Engineer: The target is an archaeal flavin reductase like domain-containing protein, with this sequence: MNNNPKQNVIEFLERCVVYANESIHRKTERGEDEKEISRWEAYRDFTAYASEEVSRGELDDWFNSESEEIFSLNSHPEVINIDDMSHSERSRWLSAIISPRPLVLVSTVSNEGNRNLAPMSSVSVVSNSPPLIGMSLSSNREGKPRDTLLNLKETKKATLAILSANTESASMVEKTAMPLPRNESEWSGIEDTKTIPNGLQAPSLAIAAIETTLVESHKLPLDSVAEWVILKVDSIIAPTSTSLEEIEGVSKIGQIANFLLGGHQSNGWSQEINDYQSN

The starting minibinder is: MSEIEKLFEKLLKQLDRYFKADEEEQDKVIEEIMDTAFELVQLYNPEDREWLYRLARRSKNPADKVILKYFLEKGEFIRKDEFYFEGGDEDED

Folding the sequences together gives this model.
């Protein structure tokens, strides 16, 4: 529906008047109850009056986007039972509610030198002192650990690449998420890379990279197929002369719903808050 | 699900069908819409208005929202057997 909503309403109401007139005619010819006919006459007159109000522009304010009310629990809260959902439905709900999530490309290498690059969005800074990043690594759809986890356990090192929010970054995320035959690497389609001090690589388009060391891993409970890893931040790599303010100002690519990438971006609301924990 | 909820959901689906249909199907759907709206107005309680508006926001079609809002705000006149426009009066002289 890309048409004029006002005209659509006028046409709808005019057709409703026609229907009401036909109904009144049929009921009158059948000799139906006069009280019922009178109710239909009132309905027709009401609808005709509505059509005229819309046509005169008296309801034009109703066609503006109302300042969209933000729904809340103040209305009619309901319990949504997540245990009855399929895996796909559950994933969609959780991703829509717990959003935005950061997204990084995780670069690792095996003991044999096989390189891997994969996108991860179950990732968070979980401590500042010491600086730790937590990350959840699920098994693939075949129930086997992902190469990222295997490589982390073997070589203990990962580089996390941070991408700006744009189409080029989104294309790279999608490419690195593709299932590939075992003898191919996600790196094979990435022409511009940069070797960083830990010996791993990051895409040259990354705005920053984080060098990390694996310090802990364990399976998540309740028969989860995911493993939790804790990464110690060893260093941050950024372009020469890049300031913290410049990094803060760049919209970073993240996951905002299942199969939807976006940035934390500029048209959004923000507010500074007090640092009540200083001192 | 309550009867008013069922009728309201039905009305939303009928409006969506109307705006997606060709002209011939639109005429048929109009009959269904008016029957449903008439029943909804008879069961409607002013205390339900705000809650029903929130359900109407599920539609992405602005025309649907306006039509539903109009029925919810002005449909009470149909229910009362009294229909006032400009100076109408209940009592006859």
């Amino acid at each position: 529906m890309n048409n004029n909503p006002k005209q659509n309403v006028i046409e709808f109401l005019e057709r409703c008047v026609v229907y009401a007139n036909e109904s009144i005619h049929r009921k009158t010819e059948r000799g139906e109850d006069e009280k019922e006919i009178s109710r239909w006459e009132a309905y027709r007159d009401f609808t005709a009056y509505a059509s005229e109000e819309v046509s005169r522009g008296e309801l034009d304010d109703w066609f503006n986007s109302e300042s969209e009310e933000i729904f809340s629990l103040n209305s009619h809260p309901e319990v949504i039972n997540i245990d009855d959902m399929s895996h796909s439905e559950r994933s969609r709900w959780l991703s829509a509610i717990i959003s935005p999530r950061p997204l990084v490309l995780v670069s690792t290498v095996s003991n044999e030198g096989n390189r891997n690059l994969a996108p991860m969005s179950s990732v968070s800074v979980v401590s500042n002192s010491p600086p730790l990043i937590g990350m959840s690594l699920s098994s693939n759809r075949e129930g086997k650990p992902r190469d990222t986890l295997l490589n982390l356990k073997e070589t203990k090192k990962a580089t996390l690449a941070i991408l700006s929010a744009n189409t080029e970054s989104a294309s790279m995320v999608e490419k690195t998420a593709m299932p590939l035959p075992r003898n191919e690497s996600e790196w094979s389609g990435i022409e511009d890379t940069k070797t960083i001090p830990n010996g791993l690589q990051a895409p040259s388009l990354a705005i920053a990279a984080i060098e990390t060391t694996l310090v802990e891993s364990h399976k998540l409970p309740l028969d989860s197929v995911a493993e939790w890893v804790i990464l110690k931040v060893d260093s941050i790599i950024a372009p020469t002369s890049t300031s913290l303010e410049e990094i803060e100002g760049v919209s970073k690519i993240g996951q905002i719903a299942n199969f939807l990438l976006g940035g934390h971006q500029s048209n959004g609301w923000s507010q500074e808050i007090n640092d009540y924990q200083s001192n | 699900m309550s009867e008013i909820e069922k009728l309201f959901e039905k009305l939303l689906k009928q409006l969506d069908r109307y705006f997606k249909a060709d002209e011939e199907e639109q005429d048929k759907v109009i009959e269904e819409i008016m029957d449903t709206a008439f029943e909804l107005v008879q069961l409607y309680n002013p205390e339900d208005r705000e809650w029903l508006y929130r359900l109407a926001r599920r539609s992405k079609n602005p025309a649907d929202k306006v039509i539903l809002k109009y029925f919810l705000e002005k449909g009470e006149f149909i229910r009362k057997d009294e229909f006032y426009f400009e100076g109408g009066d209940e009592d006859e002289d």

Analyst: All the structures and binding outcomes here come from prediction, and none is measured.

Engineer: The first step makes K69->M and Y84->R in the binder. K69, on helix 4, lies against target W62, while loop residue Y84 has no lasting contact. Do they improve complementarity?

Analyst: Yes, predicted binding improves, and both mutations carry forward. M69 still meets target W62, R84 stays free, and binder F19 loses target M1. Uncharged methionine may suit the tryptophan ring better, though either mutation could be responsible.

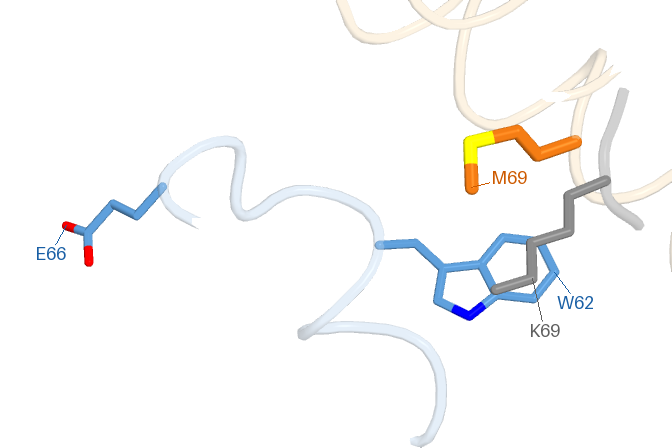
K69->M beside target W62 and E66, with the old side chain gray, the new one orange and target residues blue. These views use one predicted model apiece and draw its polar contacts as dashes; a bond that most other predictions lack is treated as absent in the text.

Engineer: Next come F19->L and E86->K. F19, on helix 1, touches target N8 and F12; E86 is a free loop residue. How does this variant compare with the best design so far?

Analyst: Its predicted affinity falls short. Neither new side chain holds onto the target. Leucine probably lacks the reach and flat face that phenylalanine offers target F12.

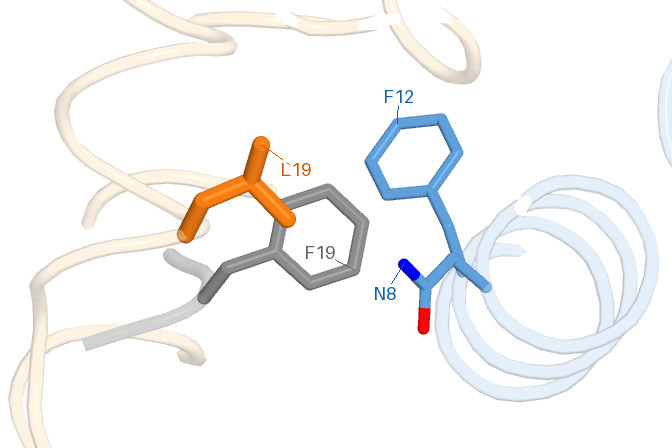
F19->L with target N8 and F12.

Engineer: How would F19->V, M69->Q and F85->R change engagement? F19 meets target N8 and F12, M69 meets target W62, and loop residue F85 now has no stable contact.

Analyst: Modelled engagement weakens sharply. No reliable bound arrangement emerges, so there are no contacts to read. A smaller residue at 19 and a polar one at 69 could both cost hydrophobic contact. Neither mutation is kept, nor is F85->R.

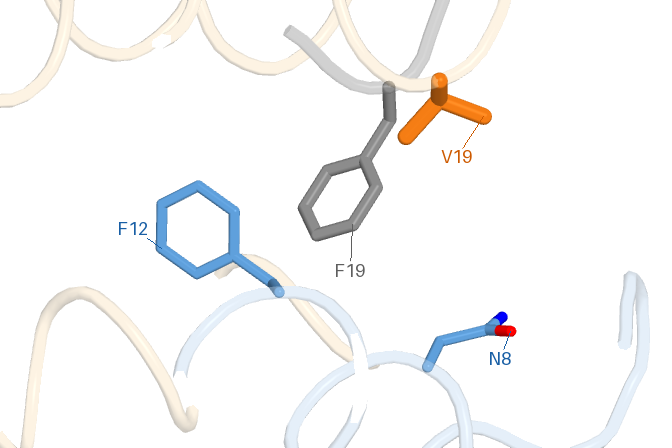
F19->V with target N8 and F12.

Engineer: On helix 2, M34 rests against target C16 and Y43, and D35 makes no regular contact. Do M34->Y and D35->I strengthen or weaken the complex?

Analyst: They are predicted to strengthen it, and both stay. Y34 nestles among target C16, A20, W40, Y43 and T47, hydrogen bonding to T47 and the C16 backbone. I35 remains unengaged, so the likelier cause is tyrosine, whose ring fills space while its hydroxyl finds polar partners.

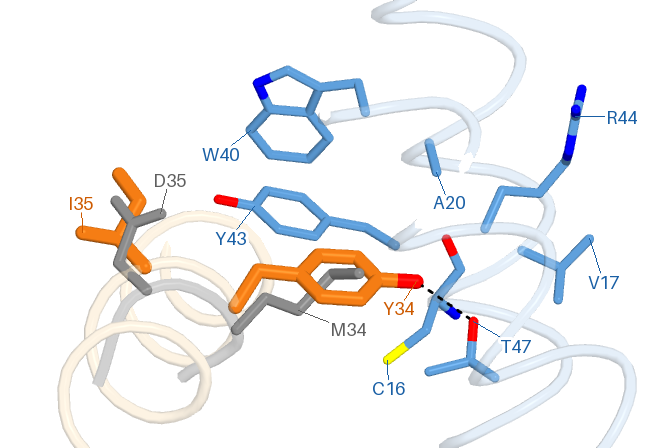
M34->Y and D35->I near target C16, A20, W40, Y43 and T47.

Engineer: D27, on helix 2, forms a salt bridge with target R15. On helix 4, P62 touches target P5, and V66 touches target V9, W62 and F63. Do D27->E, P62->L and V66->M improve the fit?

Analyst: No, computed binding worsens. L62 and M66 keep the same partners, but E27 only grazes target R15. The longer acid may be poorly placed for the bridge, though the bulkier helix 4 residues could also contribute.

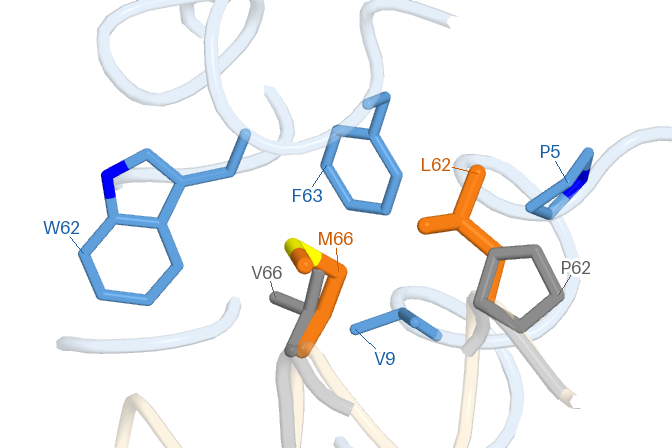
V66->M and P62->L by target P5, V9, W62 and F63, with the old binder overlaid on the new pose.

Engineer: What about the affinity with D27->N and K65->E? D27 has that bridge, and K65, on helix 4, brushes target W62 and S65.

Analyst: It is predicted to match the best design so far closely, and neither is adopted. N27 hydrogen bonds to target R15, while E65 has no persistent contact. A short polar side chain at 27 seems sufficient, even without charge.

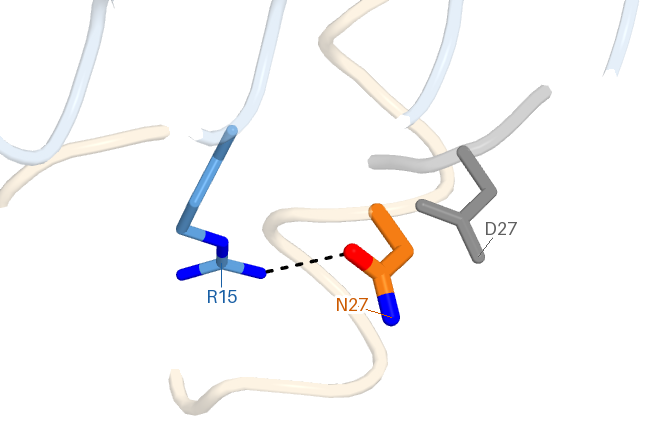
D27->N with target R15.

Engineer: On helix 2, Q26 lies along target R15 and hydrogen bonds to it, and F38 meets target Y43 and F46. R57, on helix 3, skims target E69. How would Q26->D, F38->V and R57->Y affect engagement?

Analyst: It weakens greatly in the prediction. D26 gains a salt bridge to target R15 and Y57 leans on target E69, but V38 keeps only target Y43. Binder E23 and Y34 also lose hydrogen bonds. Valine may be too small here, and the new bridge evidently does not rescue the combination.

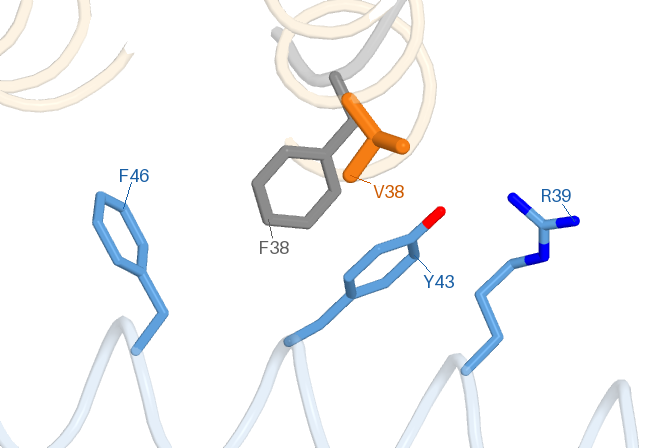
F38->V with target R39, Y43 and F46.

Engineer: Do F38->L, A63->S and I67->T strengthen or weaken the complex? F38 contacts target Y43 and F46. On helix 4, A63 lightly touches target P5, N8 and V9, and I67 sits against target V9 and F12.

Analyst: They strengthen the modelled complex and all carry forward. The binder shifts: L38 meets target W40 and Y43, S63 hydrogen bonds to the target P5 backbone, and T67 retains target F12. Binder Y34 and K65 gain hydrogen bonds to the backbone of target Y43 and W62, respectively. The smaller residues at 38 and 67 may allow better seating, but the credit can't be divided.

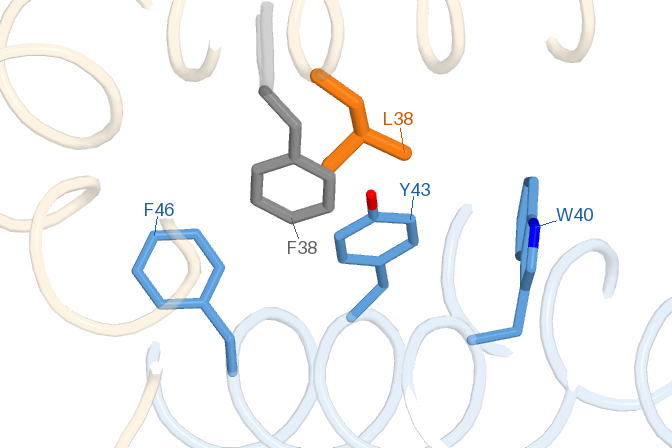
F38->L with target W40, Y43 and F46.

Engineer: D22 sits in a loop with no regular partner, and Q26 hydrogen bonds to target R15. Do D22->S and Q26->L improve complementarity?

Analyst: No, predicted binding is much worse. S22 stays free, and L26 touches target R15 but cannot hydrogen bond to it. The binder moves, and its Y34 loses hydrogen bonds to target Y43 and T47. Since aspartate also appeared in a much poorer variant, glutamine's length and amide may both matter at 26.

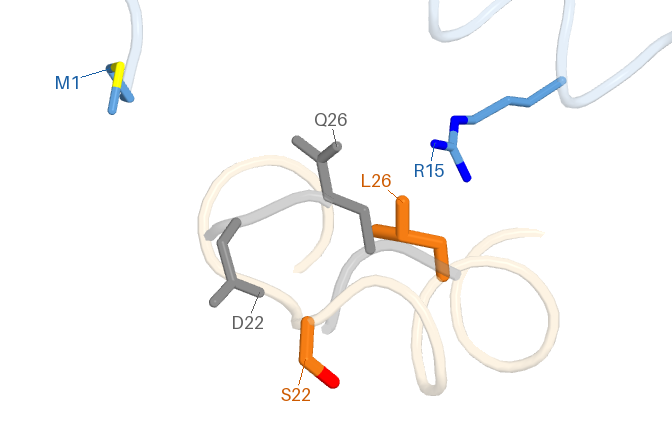
Q26->L and D22->S with target M1 and R15.

Engineer: Y34 now lies among target C16, Y19, W40 and T47, hydrogen bonding to T47 and the Y43 backbone. Loop residue D91 is unengaged. How does Y34->F with D91->K compare?

Analyst: It falls far below the best design so far in expected affinity. The pose shifts, and F34 loses both hydrogen bonds and its contact with target T47. K91 bridges to target D45 but approaches the like charge of target R44. The missing hydroxyl or that repulsion could be to blame.

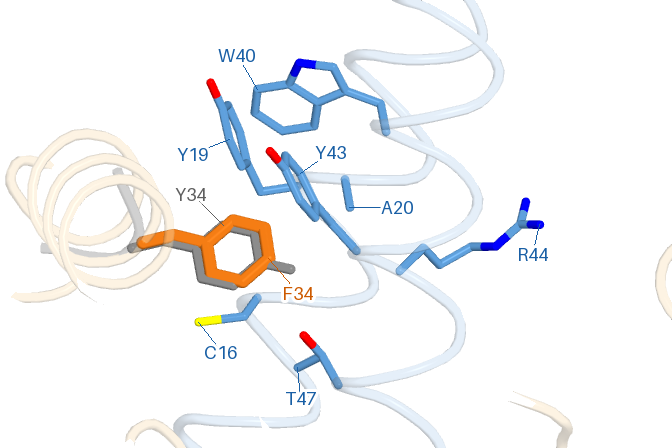
Y34->F among target C16, Y19, W40, Y43 and T47.

Engineer: D16, on helix 1, has no stable contact. On helix 2, E23 forms a salt bridge with target R15, and E31 touches and hydrogen bonds to target Y19. What do D16->E, E23->G and E31->D do to engagement?

Analyst: Computed engagement drops steeply. E16 stays free and D31 preserves its contacts, but G23 offers target R15 only a backbone hydrogen bond, and binder Y18 loses its bond to that arginine. I suspect glycine, which removes the salt bridge and can loosen a helix.

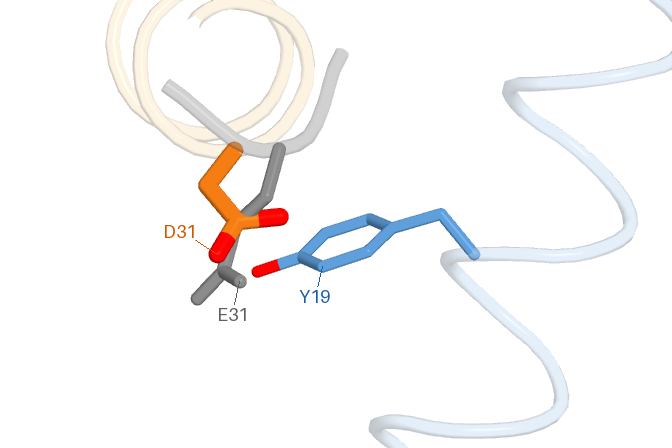
E31->D with target Y19.

Engineer: Do E31->N and R54->K strengthen or weaken the complex? E31 bonds to target Y19; R54, on helix 3, has no lasting partner.

Analyst: Neither, by the prediction, so the best design so far stands. K54 stays free, and N31 touches target Y19 without the hydrogen bond. As the pose shifts, binder I35 reaches target W40 and binder Q42 bonds to target Y43, which may compensate.

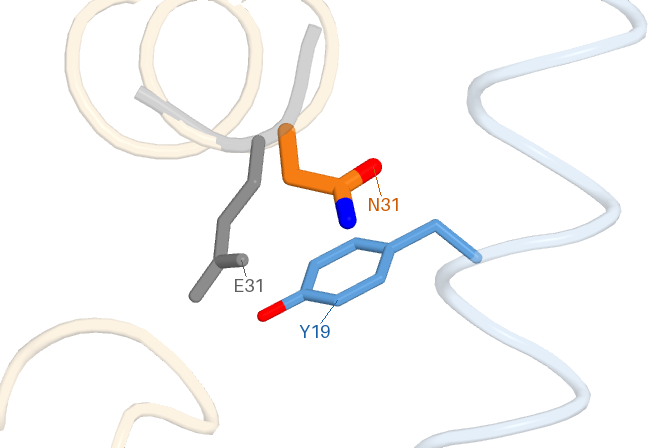
E31->N by target Y19, with the old binder overlaid on the new pose.

Engineer: L38 meets target W40 and Y43, R54 is free, and I78, on helix 4, meets target Y43 and F46. Do L38->F, R54->Q and I78->L improve the fit?

Analyst: No, modelled binding worsens. Q54 remains free and L78 adds target A42, but F38 loses target W40, and binder Y34 loses its bond to the target Y43 backbone. That bond appeared when leucine arrived at 38, suggesting that leucine helps seat the tyrosine.

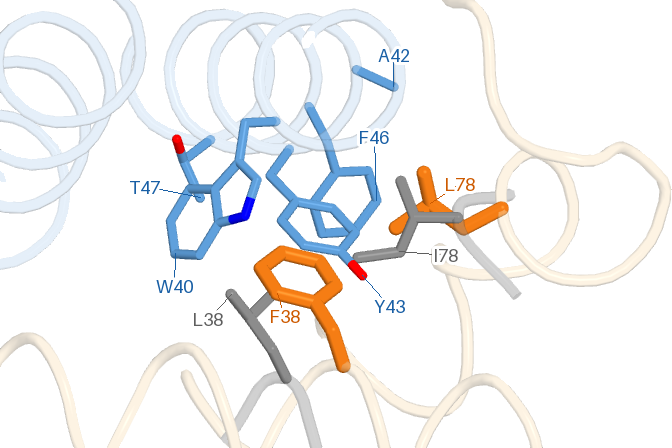
I78->L and L38->F with target W40, A42, Y43 and F46.

Engineer: How does Y34->F with F85->L compare? Y34 bonds to target T47 and the Y43 backbone, while F85 has no steady partner.

Analyst: Its predicted affinity is far lower. L85 just brushes target S38. F34 preserves the ring's contacts with target C16, Y19, W40 and T47, but not the hydrogen bonds. With so little changing at 85, this points more directly to the hydroxyl.

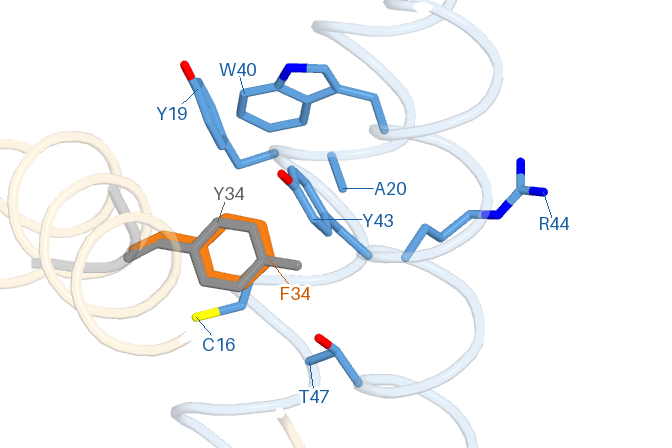
Y34->F among target C16, Y19, W40, Y43 and T47.

Engineer: How would Y34->F, M69->F and K74->I change engagement? Y34 has those same bonds, M69 touches target W62, and K74, on helix 4, lies against target F46 and bridges to target E53.

Analyst: Engagement is expected to weaken greatly. F34 again lacks its hydrogen bonds. F69 keeps target W62, and I74 touches target Y43 and F46 but forfeits the bridge. The binder shifts, pulling its Y70 and E73 off target W62. The added hydrophobic surface apparently cannot replace the polar anchors.

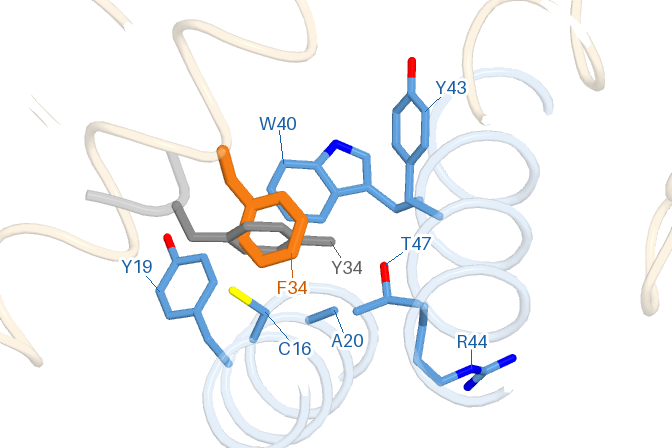
Y34->F among target C16, Y19, W40, Y43 and T47.

Engineer: Which design is best overall?

Analyst: The one from the eighth step, predicted to bind far better than the start, with a confidently modelled interface. It carries M34->Y, D35->I, F38->L, A63->S, I67->T, K69->M and Y84->R: MSEIEKLFEKLLKQLDRYFKADEEEQDKVIEEIYITALELVQLYNPEDREWLYRLARRSKNPSDKVTLMYFLEKGEFIRKDEFRFEGGDEDED

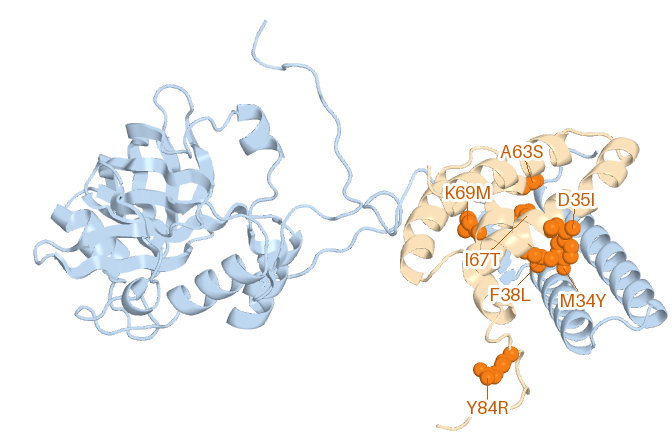
The final complex, with the target pale blue, the binder pale orange and the side chains that differ from the start as orange spheres.

Engineer: What does this target want from a binder?

Analyst: The predictions favor hydrophobic contact secured by well-placed polar groups, although mutations came in groups, so individual roles are inferred. On helix 2, they favor tyrosine at 34, bonding to target T47 and the Y43 backbone, with leucine at 38 beside target W40. Target F12 takes a cover of binder L15, Y18, F19, I30 and I33. Target R15 suits polar partners: binder E23, Q26, and aspartate or asparagine at 27.

On helix 4, binder V66, M69 and Y70 gather around target W62, binder F71 and I78 meet target F46, and binder Y70 and K74 engage target E53. Binder S63 adds a bond to the target P5 backbone.

The predictions argue against shrinking binder F19, putting glycine at 23, replacing Q26 or making 74 hydrophobic, and most consistently against removing the hydroxyl from binder Y34.